Engineer: What sort of surface does this 70-residue minibinder cover on its target, the transmembrane protein 256 homolog from Pentapetalae?

Target: MDPSMWHRIAAVSGVAALGLGTYGAHVFKPENPTYKEVWQTASLYHLTHTAALLAAPITKHPNIFGGLLTTGILAFSGTCYTVALLEDRKYSTLAPFGGFAFIGAWASLLF

Starting binder: DEKIQEQANLIMQLMVIVVEEGFEDSPEARKKAIEELESLLPKLKEYGPDNPVGVGLIIVTEMILENLKQ

Predicted starting complex, target first:
């Protein structure tokens, strides 16, 4: 796998994160305001781990780091966005999995 | 509940495919990853288009698959 692919995935993810952040700030009006906080958390983790994804090509294991970050973004931030949109925490089941994927990504830098 | 479990399974399958390819990092691992992603993609398209996580799974899988085939 070409390590520069993680830059391309980061580019797509970064554009999506900025679009979703703008939507959350200006358009998203949940009935229960606590879901705006859920959206903000999703946006924060999406952007921060997208930025981290830019480093994947220079890591010792680019596909492990990049793969875990990417699946973490999908599982954690994607789930949180979904929970906020539907205002239904039953859909939050994947968020812990995403959190562990992020932890695994950062830990993979140690070996 | 059943739909959420299937989405979790699909995300986990993507993660395992990519991480195993990255760990092995060989022509054989690359070919195995291509085959597994090609099998996964129709399942993602069946479940995916109706929510943001599903759309993201399809896009990422297609990008990875395209890169592996180069």
């Amino acid at each position: 796998m070409d390590p520069s692919m993680w830059h391309r995935i980061a580019a797509v993810s970064g554009v999506a994160a900025l679009g979703l952040g703008t939507y959350g700030a200006h358009v998203f009006k949940p009935e229960n305001p606590t879901y705006k906080e859920v959206w903000q958390t999703a946006s924060l983790y999406h952007l921060t781990h997208t930025a981290a994804l830019l480093a994947a090509p220079i890591t010792k294991h680019p596909n492990i780091f990049g793969g875990l970050l990417t699946t973490g973004i999908l599982a954690f931030s994607g789930t949180c966005y979904t929970v906020a949109l539907l205002e239904d925490r039953k859909y939050s089941t994947l968020a812990p999995f995403g959190g562990f994927a992020f932890i695994g990504a950062w830990a993979s830098l140690l070996f | 509940d059943e739909k959420i479990q299937e989405q979790a399974n699909l995300i986990m399958q993507l993660m395992v495919i990519v991480v195993e390819e990255g760990f092995e990092d060989s022509p054989e691992a690359r070919k195995k990853a291509i085959e597994e992603l090609e099998s996964l993609l129709p399942k993602l398209k069946e479940y995916g288009p109706d929510n943001p996580v599903g759309v993201g799974l399809i896009i990422v899988t297609e990008m990875i698959l395209e890169n592996l085939k180069q």

Analyst: A mostly helical, largely nonpolar patch, where leucines, isoleucines and phenylalanines lie among smaller glycines, alanines and threonines. The binder lays its first and third helices across it. Nothing here comes from measurement; every structure and outcome is predicted.

Engineer: I'm worried I64V in the binder might wreck binding. Should I be?

Analyst: Yes, binding is predicted to worsen. Binder I64, in helix 3, rests against target M5. Valine is one carbon smaller and may not reach as well, but this candidate cannot be placed reliably, so that is a guess. The starting design remains the parent, the one we build on.

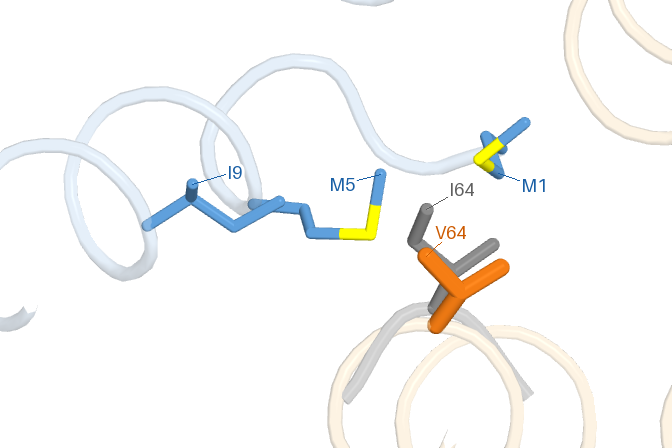
I64V near target M1, M5 and I9, with the old side chain gray, the new one orange and target residues blue. Throughout, dashed lines are the polar contacts of just the one model drawn; the discussion ignores those that don't recur across predictions.

Engineer: What's your best estimate: does V60L strengthen, weaken or preserve binding?

Analyst: Strengthens it greatly, by this estimate. Both side chains meet target T70 and L74 from helix 3, but leucine reaches further and probably fills the space better. Elsewhere, binder F23 gains target F111, binder V53 gains target L74, and the backbone of binder G22 hydrogen-bonds to target H61, while binder E21 loses its bond to target N63. This candidate becomes the parent.

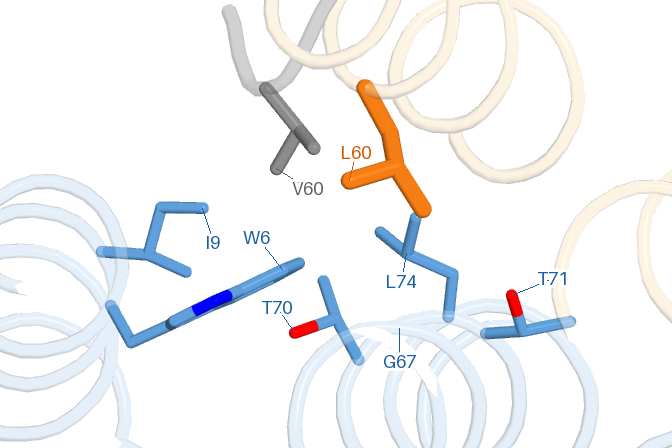
V60L among target W6, I9, T70 and L74.

Engineer: Tell me whether Q7L is favourable or unfavourable for binding.

Analyst: Favourable, in the prediction. Binder Q7, in helix 1, only grazes target L94, whereas leucine settles against it. Replacing a polar amide with hydrocarbon plausibly suits that greasy neighbour. Q7L is carried forward.

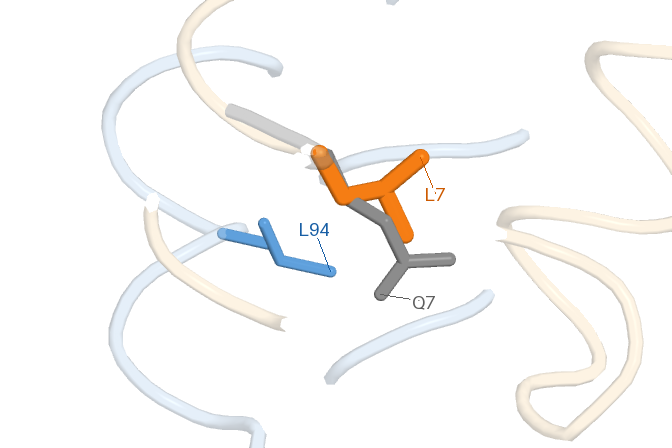
Q7L beside target L94.

Engineer: Would F23L hurt how this binder sticks to the target?

Analyst: No, likely no real effect is the prediction. The ring of binder F23, in helix 1, spans target H61, I64 and F111. Leucine keeps only target I64, and the binder also loses contacts with target M1 and D2. A smaller hydrophobic residue seems adequate, but the parent keeps F23.

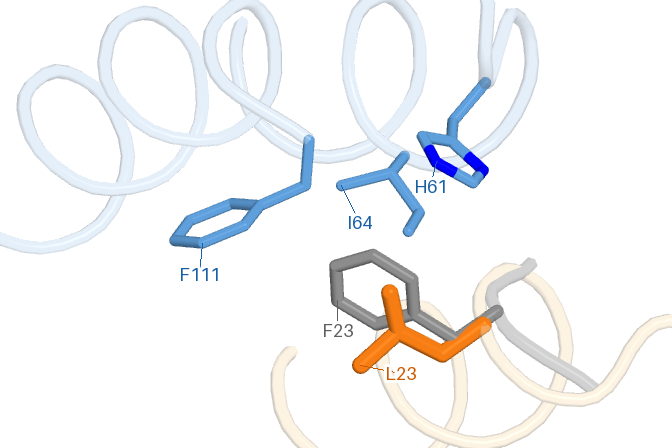
F23L with target H61, I64 and F111.

Engineer: Would you expect I64M to help the binder engage?

Analyst: No, modelled engagement seems unaffected. In this parent, binder I64 only brushes target M5 and W6. Methionine brushes just M5, and binder V18 picks up target L68. One loose nonpolar contact apparently substitutes for another, and the parent stands.

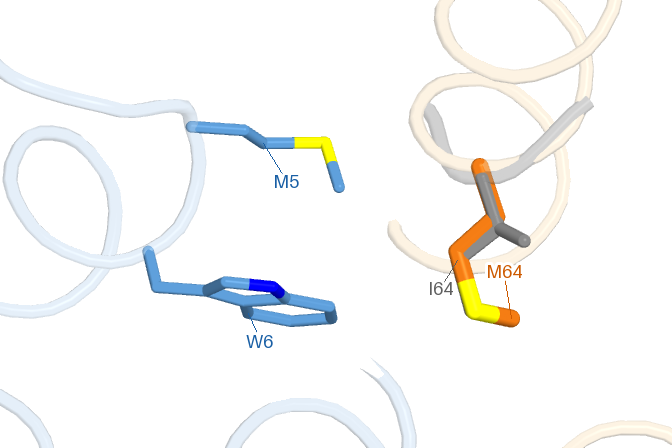
I64M next to target M5 and W6.

Engineer: Should I worry that N67Y might spoil binding?

Analyst: Yes, it is predicted to bind less well. Binder N67, near the end of helix 3, touches target M1 and M5 and hydrogen-bonds to the backbone of target D2. Tyrosine lies against D2 and M5 without that bond, and binder L68 leaves target M1. A rigid ring may fit awkwardly at this edge. N67 stays.

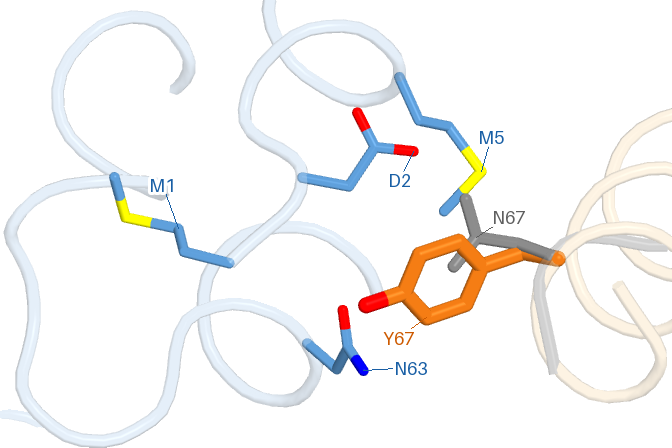
N67Y near target M1, D2 and M5.

Engineer: By your estimate, does L60A strengthen, weaken or preserve binding?

Analyst: Weakens it sharply, by this estimate. Binder L60 sits firmly on target T70 and L74, which alanine scarcely reaches, and binder V53 loses target L74 too. A lone methyl group probably leaves a hollow in the interface, so leucine is retained.

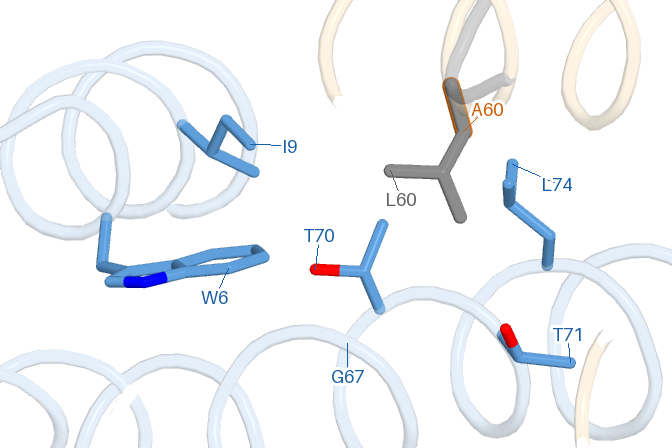
L60A facing target T70, T71 and L74.

Engineer: Is V53L favourable or unfavourable?

Analyst: Strongly unfavourable, as computed. From helix 3, binder V53 nestles among target L74, G78, T79 and L94. Leucine holds L74 and adds A75 but gives up the other three, while binder L7 comes off target L94. The site seems too shallow for the longer side chain. The parent is unchanged.

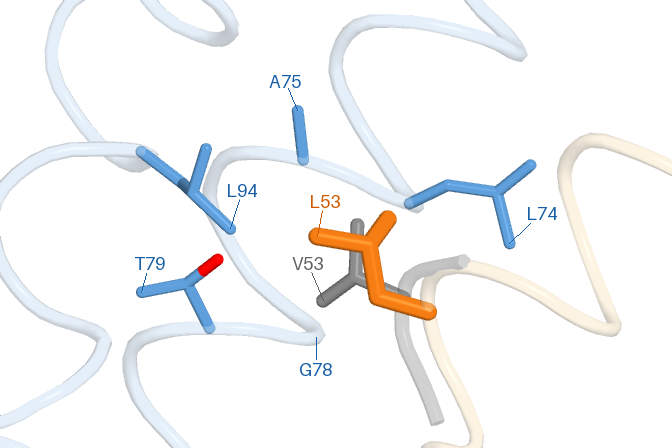
V53L among target L74, A75, G78, T79 and L94.

Engineer: Would L60F hurt the binder's grip?

Analyst: No, little change is expected. Phenylalanine keeps leucine's partners, target T70 and L74, and extends to target W6, I9 and G67. Binder V18 gains target G67 and binder E21 bonds to target N63, but binder V53 loses target L74. Touching more residues need not mean a better fit, and the parent keeps L60.

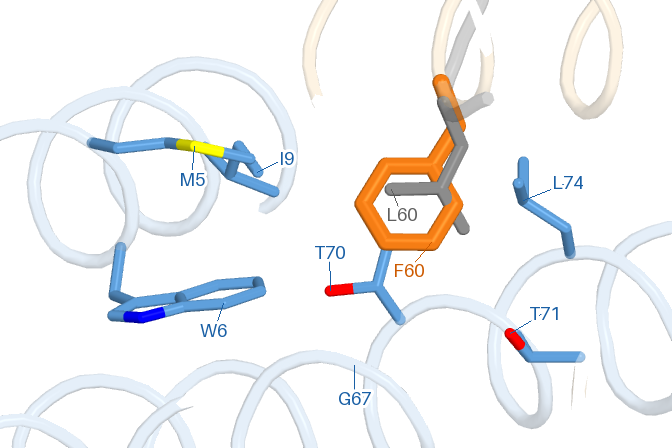
L60F with target W6, I9, G67, T70 and L74.

Engineer: Would you expect D1A, I4M, I11L and E21I together to help engagement?

Analyst: No, they are predicted to hinder it severely. In the parent, binder D1, in a loop, forms a salt bridge with target K90. Along helix 1, I4 lies against target K90, Y91, T93 and L94, while I11 and E21 make only glancing contacts. Alanine cannot keep the salt bridge, but with no dependable pose and four mutations, the cause is unresolved. None is kept.

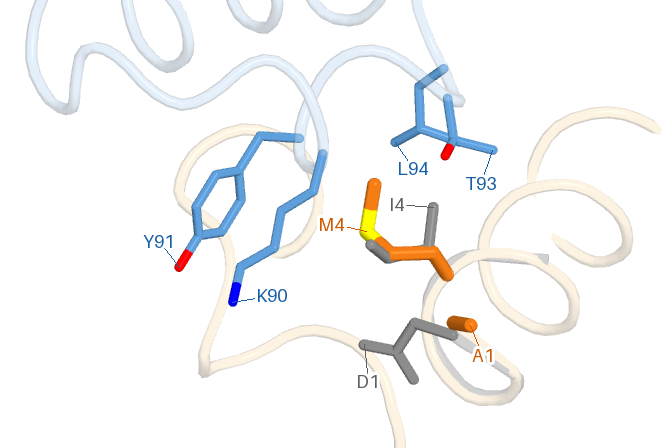
I4M and D1A near target K90, Y91, T93 and L94.

Engineer: I'm concerned M15V could ruin binding. Am I justified?

Analyst: Yes, predicted binding falls steeply. Binder M15 stretches from helix 1 to target L68 and A101, whereas valine reaches only L68. The lost reach probably matters, and valine's branching next to the backbone is also less suited to a helix. M15 remains.

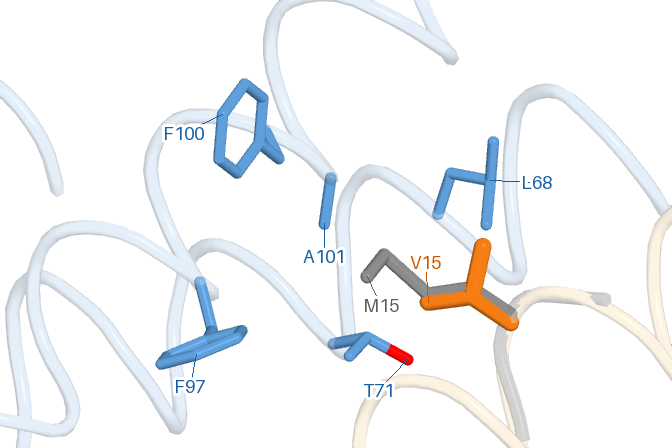
M15V among target L68, T71, F97 and A101.

Engineer: What's your estimate for I4Q, A8Q, G56F and N67K combined: stronger, weaker or the same?

Analyst: Much weaker, by this estimate, and where the candidate sits is uncertain. In the parent, binder I4 covers the patch around target T93, A8 meets target F97, G56 in helix 3 skims target L74, and N67 holds the target's first few residues. The glutamines add polarity and the phenylalanine adds bulk, either of which might disturb packing, but no single mutation can be blamed. The parent stands.

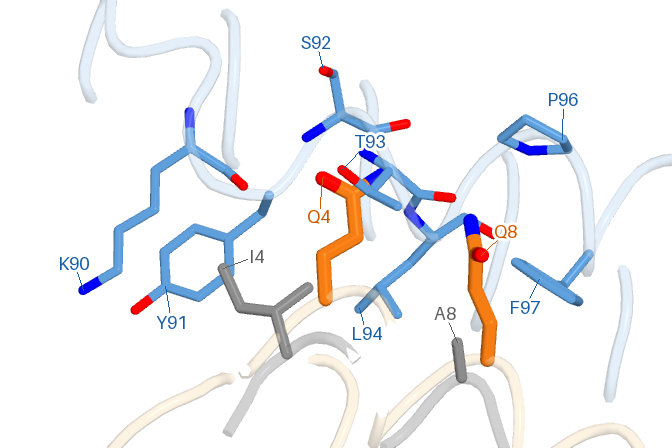
I4Q and A8Q near target K90, L94 and F97, with the candidate laid onto the parent's pose.

Engineer: State whether the set D1E, A8S, I11E and N51R is favourable or unfavourable.

Analyst: Very unfavourable, in the prediction, with no trustworthy pose. In the parent, binder D1 pairs with target K90 and A8 with target F97. Binder I11 lightly touches target T71, A75, L94 and F97, and binder N51, in a loop, grazes target Y91 and L94. A charge in the largely nonpolar surroundings of position 11 could be costly, though that mutation isn't isolated. All four are dropped.

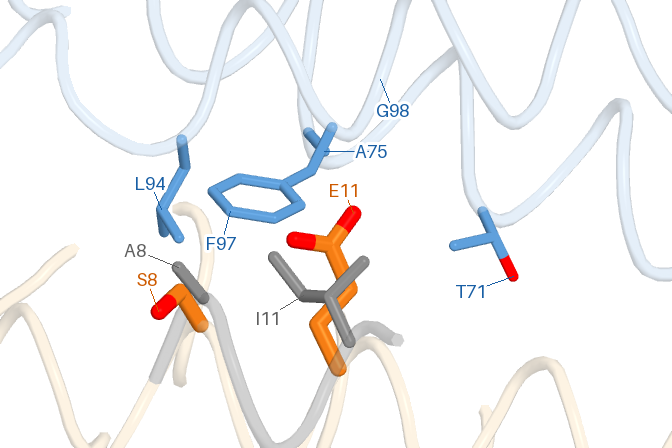
I11E and A8S with target T71, A75, L94 and F97.

Engineer: Would N67K alone hurt how it sticks?

Analyst: No, it's predicted to make little difference. Lysine keeps target M5 but loses M1 and the hydrogen bond to D2, and binder L68 also leaves target M1. That bond therefore looks dispensable, which points to shape as tyrosine's problem. The parent keeps asparagine.

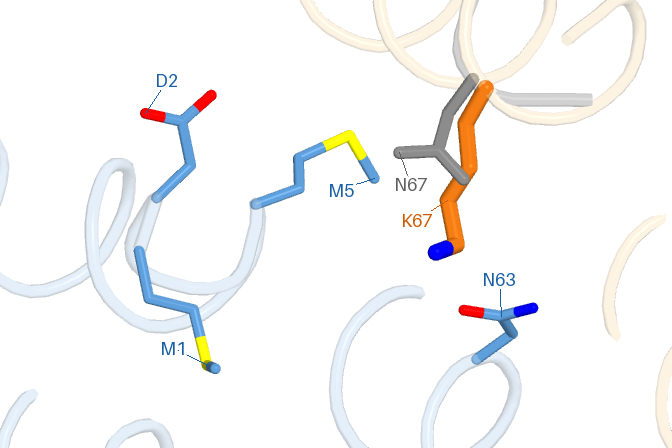
N67K beside target M1, D2 and M5.

Engineer: Do you expect V19F to help it engage the target?

Analyst: No, it's expected to hinder engagement badly. Binder V19, in helix 1, rests on target L68, while phenylalanine turns to target I64. Binder E21 gains a bond to target N63, but binder F23 loses target H61, I64 and F111. The new ring appears to crowd out its neighbour one turn along the helix. V19 stays.

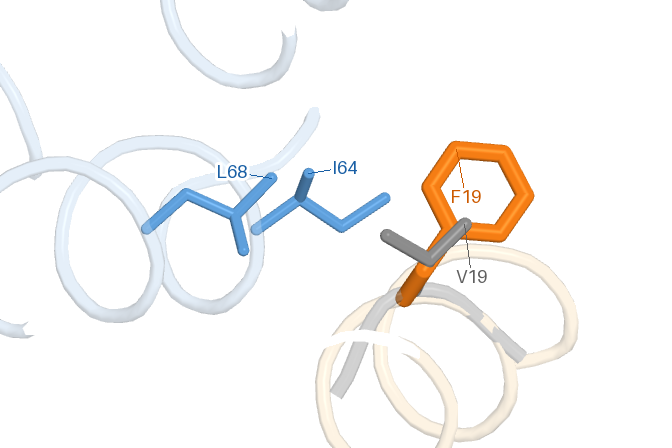
V19F with target I64 and L68.

Engineer: I'm worried that I4L, L14F, L57M and I64M together might wreck binding. Should I be?

Analyst: No, they are predicted to enhance it. In helix 1, L4 keeps target T93 and L94 but releases K90 and Y91, and F14 skims target G67 as well as T71. In helix 3, M57 moves from target L74 to T71, and M64 trades light contacts for packing against target W6 and N63.

Binder I11, M15 and V53 also gain target L94, T71 and A75 respectively, though contacts with target T79, D2 and M1 are lost. The hydrophobic face may simply mesh better overall. I64M alone looks neutral, and no one mutation can take the credit. All four enter the parent.

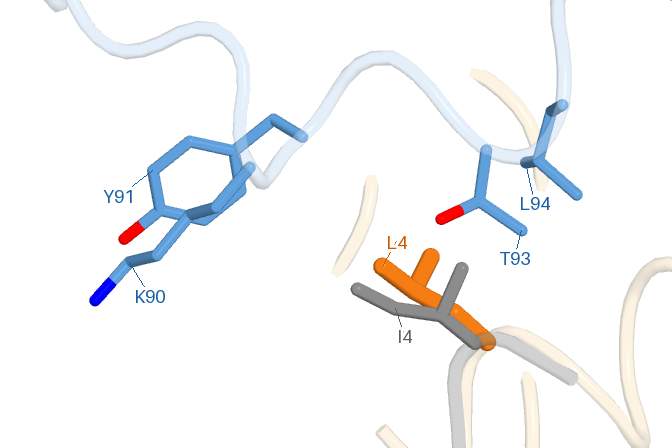
I4L near target K90, Y91, T93 and L94.

Engineer: Could you estimate whether N67H strengthens, weakens or preserves binding?

Analyst: Weakens it greatly, by this estimate. Binder N67 touches target M5, but histidine meets target I58, with the whole binder sitting differently. As with tyrosine, a ring may be unwelcome here, though the contacts don't explain so large a shift. The mutation is discarded.

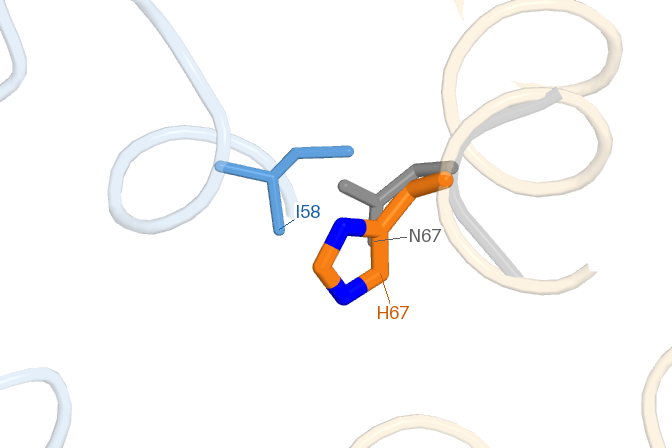
N67H near target I58, with the parent laid onto the new pose.

Engineer: Is V19L favourable or unfavourable for binding?

Analyst: Neither; it looks neutral in the prediction. Leucine keeps target L68 and adds target I64, which binder V18 now touches too. Unlike phenylalanine, it seems to fit without dislodging binder F23. The parent keeps valine.

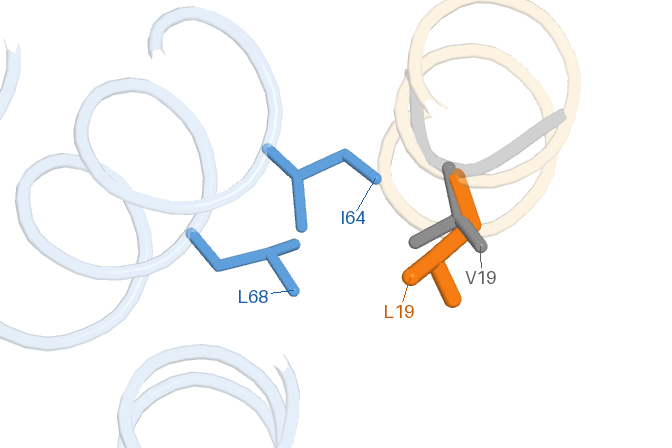
V19L beside target I64 and L68.

Engineer: Which design comes out best overall?

Analyst: The one carrying I4L, Q7L, L14F, L57M, V60L and I64M. It is predicted to bind far better than the start, with a confidently modelled interface.

Final binder: DEKLQELANLIMQFMVIVVEEGFEDSPEARKKAIEELESLLPKLKEYGPDNPVGVGMIILTEMMLENLKQ

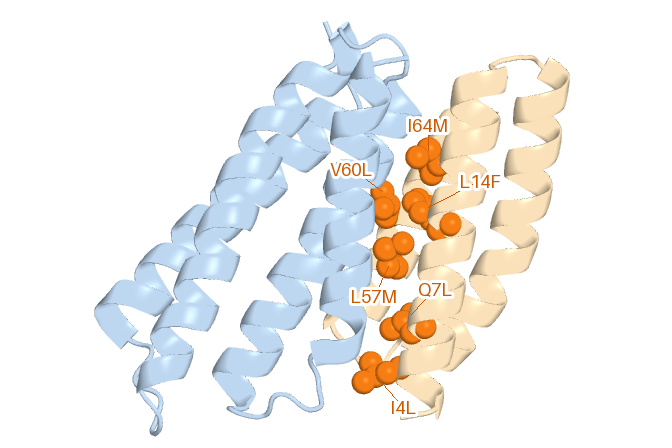
The final complex, with the target pale blue, the binder pale orange and side chains that differ from the start as orange spheres.

Engineer: So what does this target want from a binder?

Analyst: The predictions favour two helices with a hydrophobic face of carefully sized side chains. On binder helix 1, they favour leucine at 7 against target L94, flanked by nonpolar residues at 4 and 11, and a long methionine at 15 reaching target A101. Binder A8 and M12 cover target F97. Position 19 takes valine or leucine, and 23 takes phenylalanine or leucine.

On helix 3, they favour compact valine at 53 beside target G78, and leucine or phenylalanine at 60 over target T70 and L74. Methionines at 57 and 64 are supported as part of a set with binder L4 and F14, while position 67 accepts asparagine or lysine.

They argue against small residues at 60, valine at 15, leucine at 53 and rings at 19 or 67, and, at least in the starting design, valine at 64. Polar or charged replacements at 4, 8 and 11 also look risky, although that evidence comes only from combined mutations.